Client: What surface of the target does the binder cover?

Consultant: A patch of helices and loops on Cse2/CasB, a type I-E CRISPR-associated protein from Sphingomonas, where aromatic and aliphatic side chains lie among charged ones. Every structure and binding outcome here comes from computation rather than experiment.

Client: Here is the target: MVEISKQFGSRDRDLRGAPPTMSSGDRAALRRMDLKREHVVDVAVIKLLTEVKIPRHVQMLDWQRWRMIAHIAAILSGTGKLTAHAPFRRFGAVLNEAGYSENRLLRLLSTHGDALYDQVYRATRIIAQKGKQPVDLWTMYHLLDPDQKQAERARIRIAQDYYTAEVADKGDVE

And the starting minibinder, of 82 residues: MSDEEKVLEAQKILAAVLTRAIESGNASPEAIRLWEQIPGLYQADDPLEAAREAYREVREKYGSFITPEERAALEEVLGVSS

Each variant changes the template, the best design so far. What does Arg33 to Glu do in the binder's second helix?

Consultant: It is disfavored by the calculation. Arg33 forms salt bridges with the target's Asp145 and Asp147 and rests against Gln150. Glutamate makes no lasting contact and is probably repelled by those aspartates.

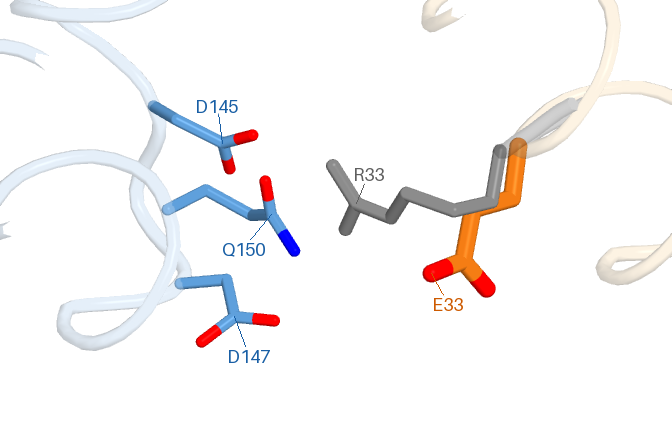
Arg33 to Glu near Asp145, Asp147 and Gln150, with the old side chain gray, the new one orange and target residues blue. Here and below, any dashes link polar atoms that lie close in one sampled model; some don't hold up in repeat predictions, and the text doesn't count them.

Client: And Arg33 to Gln?

Consultant: This variant also underperforms in silico. Glutamine loses the same contacts, and the binder's Ile32 leaves the target's Leu61. Since a neutral residue falls short too, the positive charge itself seems to matter. Arg33 stays.

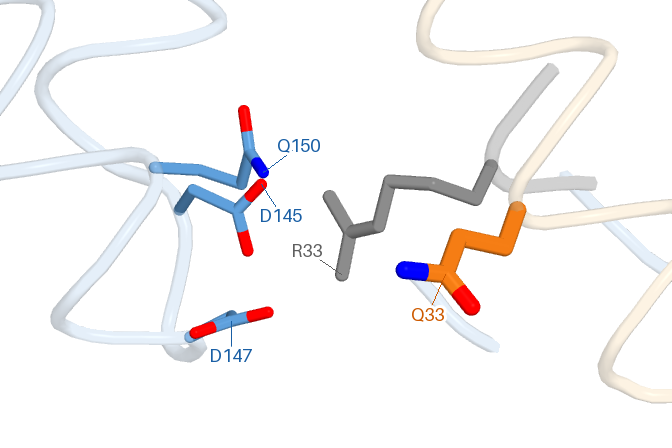
Arg33 to Gln beside the target's Asp145, Asp147 and Gln150.

Client: What about Glu36 to Tyr, a turn further along?

Consultant: It is less likely to bind, by the model. Glu36 pairs with the target's Arg65, touches and hydrogen-bonds to Tyr141, and has a backbone hydrogen bond with His142. Tyrosine cannot supply that salt bridge, but the variant's placement is too uncertain to describe new contacts.

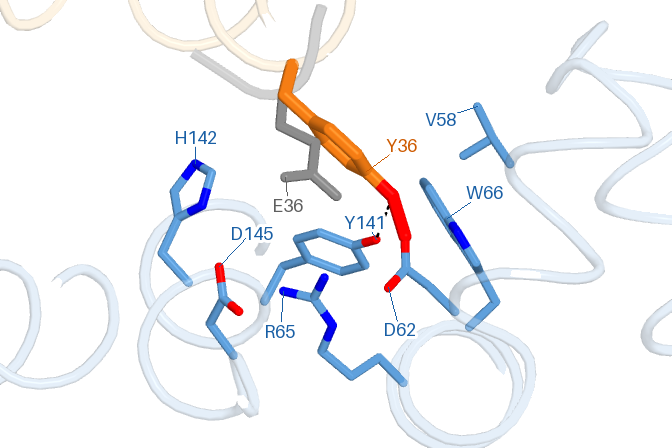
Glu36 to Tyr amid target residues including Arg65, Tyr141, His142 and Asp145.

Client: In the first helix, Leu8 to Glu?

Consultant: The prediction is about unchanged, so the template keeps leucine. Leu8 lies against the target's Pro87 and Phe88; glutamate gives up that hydrophobic contact, apparently at little cost.

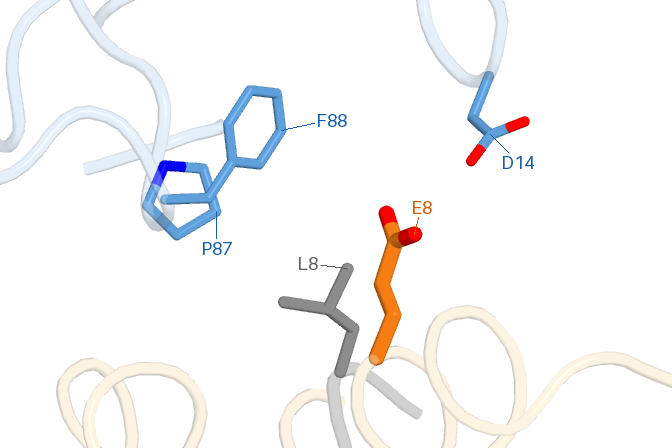
Leu8 to Glu with the target's Asp14, Pro87 and Phe88.

Client: Gln43 to Met, in the second helix?

Consultant: The calculation rates it level with the template, which stands. Gln43 touches the target's Arg90 and hydrogen-bonds to Asp136 and Thr139. Methionine trades these for a backbone hydrogen bond with Arg157, so glutamine's polar contacts look replaceable.

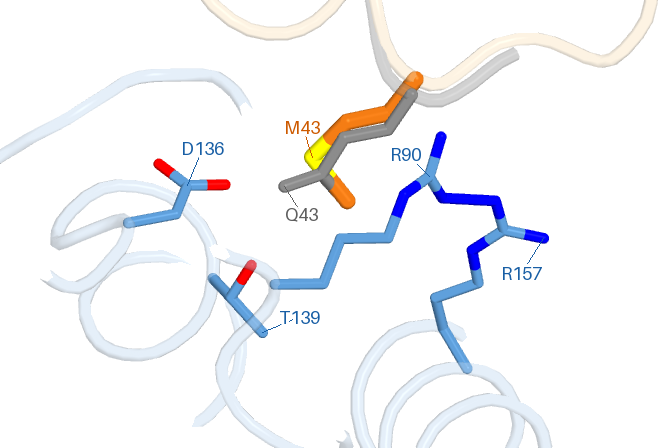
Gln43 to Met near the target's Arg90, Asp136, Thr139 and Arg157.

Client: And Gln43 to Lys?

Consultant: That is predicted to destabilize the complex severely, and no reliable binding arrangement emerges. Methionine is tolerated without glutamine's side-chain hydrogen bonds, so the likelier problem is a positive charge near the target's Arg90 and Arg157.

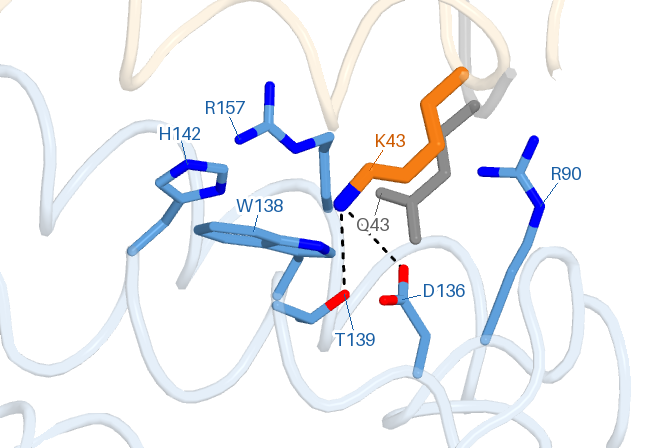
Gln43 to Lys among target residues including Arg90, Asp136 and Arg157.

Client: Glu4 to Ala, near the binder's N-terminus?

Consultant: It makes no appreciable difference in silico. Glu4's contact with the target's Phe88 disappears, while the binder's Gln43 gains a hydrogen bond to the backbone of Pro87. The template keeps Glu4, though it seems dispensable.

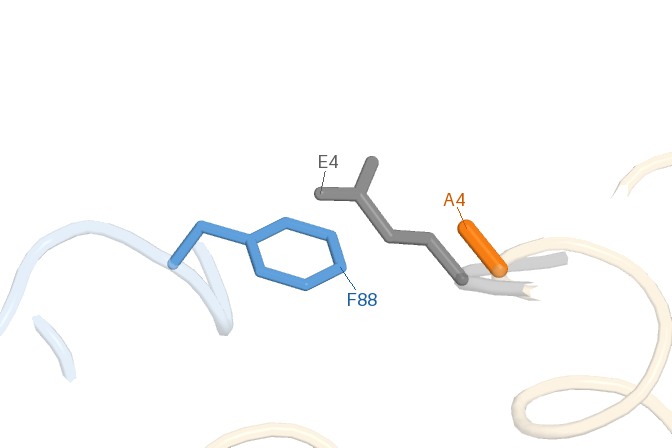
Glu4 to Ala beside the target's Phe88.

Client: Gly40 to Leu, in the second helix?

Consultant: The calculation favors it, and it becomes the template. Glycine has no steady partner, whereas leucine nestles against the target's Trp138 and His142. Covering those rings with a nonpolar side chain plausibly explains the gain.

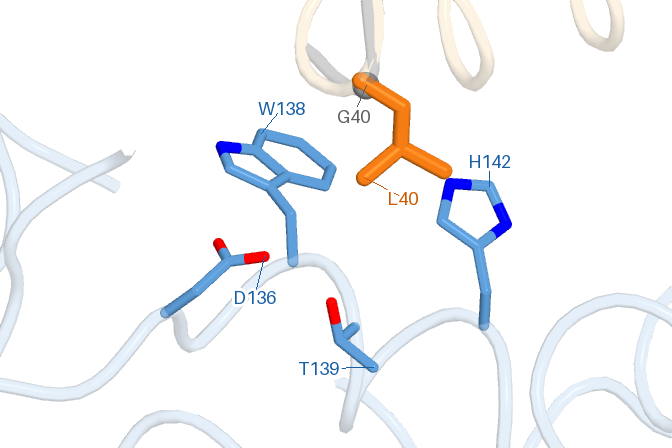
Gly40 to Leu facing the target's Asp136, Trp138, Thr139 and His142.

Client: Tyr42 to Phe, in the same helix?

Consultant: Predicted binding holds about steady, and tyrosine stays. Tyr42 sits against the target's Pro87 and Phe88. Phenylalanine retains the Phe88 contact and adds a backbone hydrogen bond with Arg90, suggesting the hydroxyl contributes little in this template.

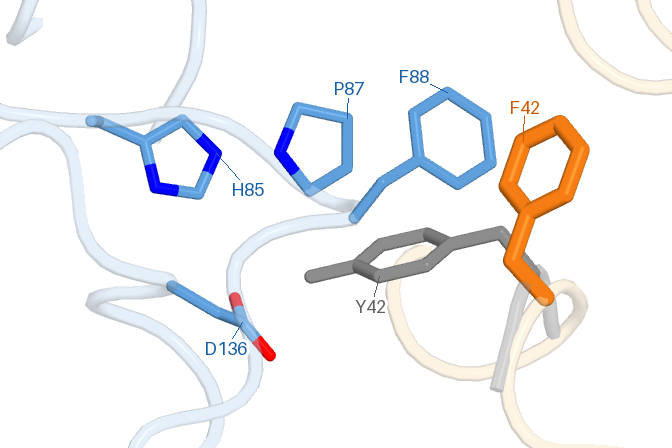
Tyr42 to Phe near the target's His85, Pro87, Phe88 and Asp136.

Client: Ala15 to Met, in the first helix?

Consultant: This one outperforms the template in silico and replaces it. Alanine has no persistent target contact, but methionine reaches Trp138. That added hydrophobic contact seems to outweigh the hydrogen bonds the binder's Gln43 loses with Arg90 and Asp136.

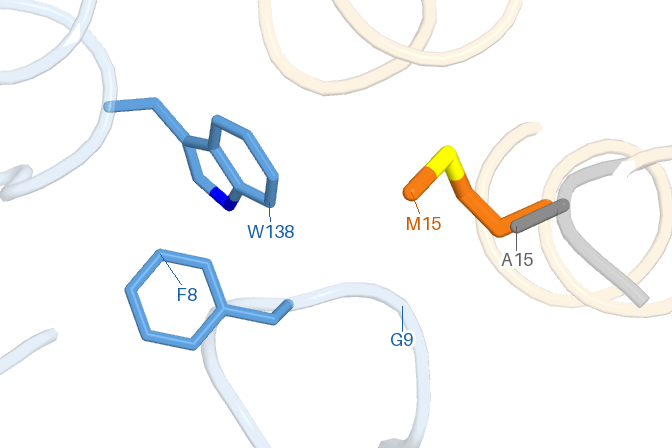
Ala15 to Met with the target's Phe8, Gly9 and Trp138.

Client: Then Met15 to Leu?

Consultant: By the model, it is less likely to bind, so Met15 remains. Leucine loses hold of the target's Trp138. Both it and alanine are nonpolar, so methionine's advantage probably lies in its longer, flexible reach.

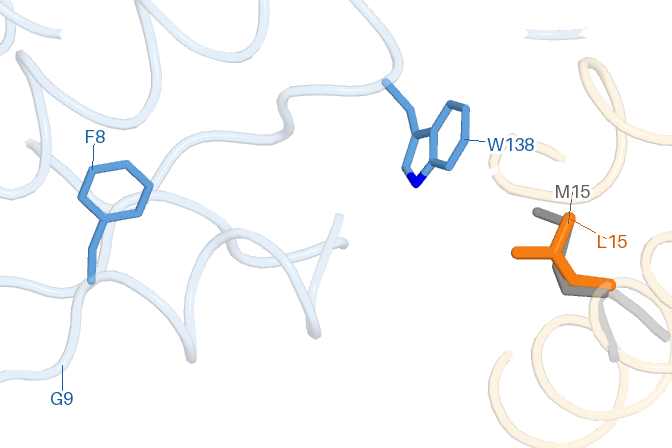
Met15 to Leu with the target's Phe8, Gly9 and Trp138.

Client: Back in the second helix, Glu36 to Leu?

Consultant: It is strongly disfavored by the calculation. Leucine still touches the target's Tyr141 and keeps the backbone bond with His142, but the Arg65 salt bridge and Tyr141 hydrogen bond vanish, and the binder shifts. Taken with tyrosine, this suggests the carboxylate helps anchor the binder, despite the like charge of nearby Asp145.

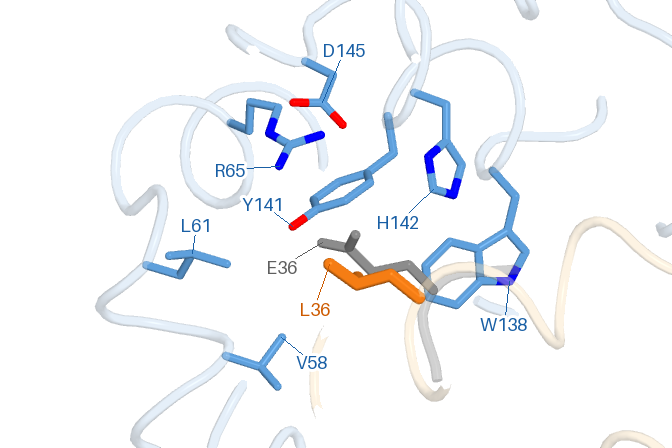
Glu36 to Leu amid target residues including Arg65, Tyr141, His142 and Asp145.

Client: Leu40 to Met?

Consultant: The two are about even in silico, and Leu40 stays. Methionine covers the target's Trp138 and His142 as leucine does, so either nonpolar shape appears to serve.

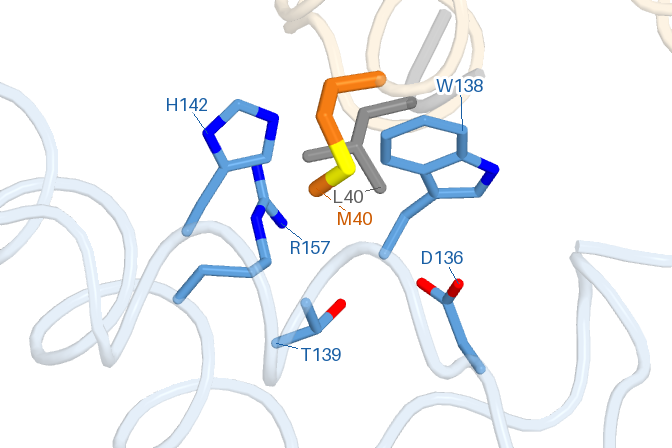
Leu40 to Met near target residues including Trp138 and His142.

Client: Ile22 to Thr, in the first helix?

Consultant: It underperforms badly in silico. Ile22 presses against the target's Pro55, while the smaller, more polar threonine only grazes Pro55 and His57. The binder also loses contacts from Tyr42 to Asp136 and from Gln43 to Thr139, though Gln43 regains Asp136. Poorer hydrophobic packing is a likely cause, but may not explain so large a drop.

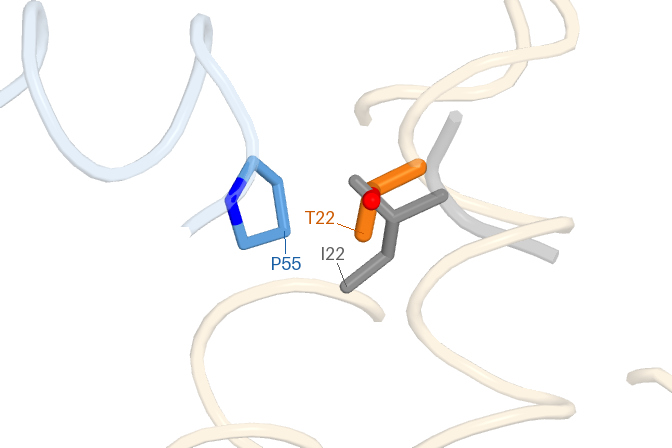
Ile22 to Thr beside the target's Pro55.

Client: Pro39 to Gly, in the second helix?

Consultant: The mutation is predicted to stabilize the complex and is carried forward. Proline leans on the target's Trp138; glycine makes a backbone hydrogen bond with it instead. The binder's Tyr42 now also meets Trp138, Ile32 reaches His57, and Gln43 bonds to Asp136. Removing the rigid ring may let the helix settle more snugly.

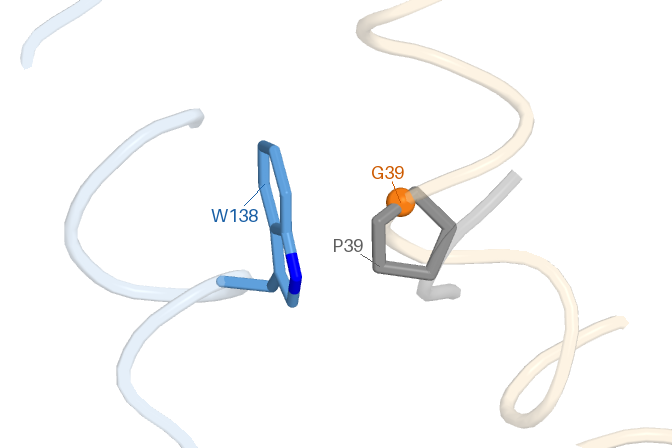
Pro39 to Gly beside the target's Trp138.

Client: Which design comes out best overall?

Consultant: The one combining Ala15 to Met, Pro39 to Gly and Gly40 to Leu. By the model, it is far more likely to bind than the starting design, and its interface is confidently predicted.

Its sequence is: MSDEEKVLEAQKILMAVLTRAIESGNASPEAIRLWEQIGLLYQADDPLEAAREAYREVREKYGSFITPEERAALEEVLGVSS

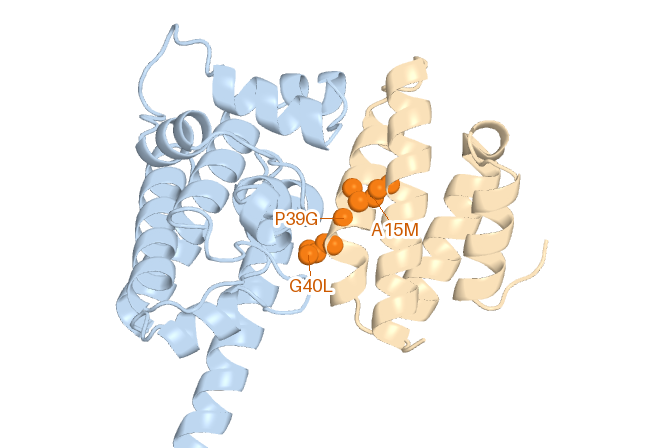
The final complex, with the target pale blue, the binder pale orange and side chains that differ from the start as orange spheres.

Client: So what does this target want from a binder?

Consultant: The predictions favor surrounding the target's Trp138 with a long methionine at binder position 15, leucine or methionine at 40, and glycine over proline at 39. They also favor hydrophobic Ile22 against Pro55, positive Arg33 facing Asp145 and Asp147, and acidic Glu36 facing Arg65 and Tyr141. The binder's Trp35 and Ile32 add nonpolar contacts around the target's Val58, though no variant probes them.

Binder positions 4, 8 and 42 tolerate the mutations tried, and 43 accepts methionine. The predictions argue against lysine at 43, leucine at 15, threonine at 22, and giving up the charge at either 33 or 36.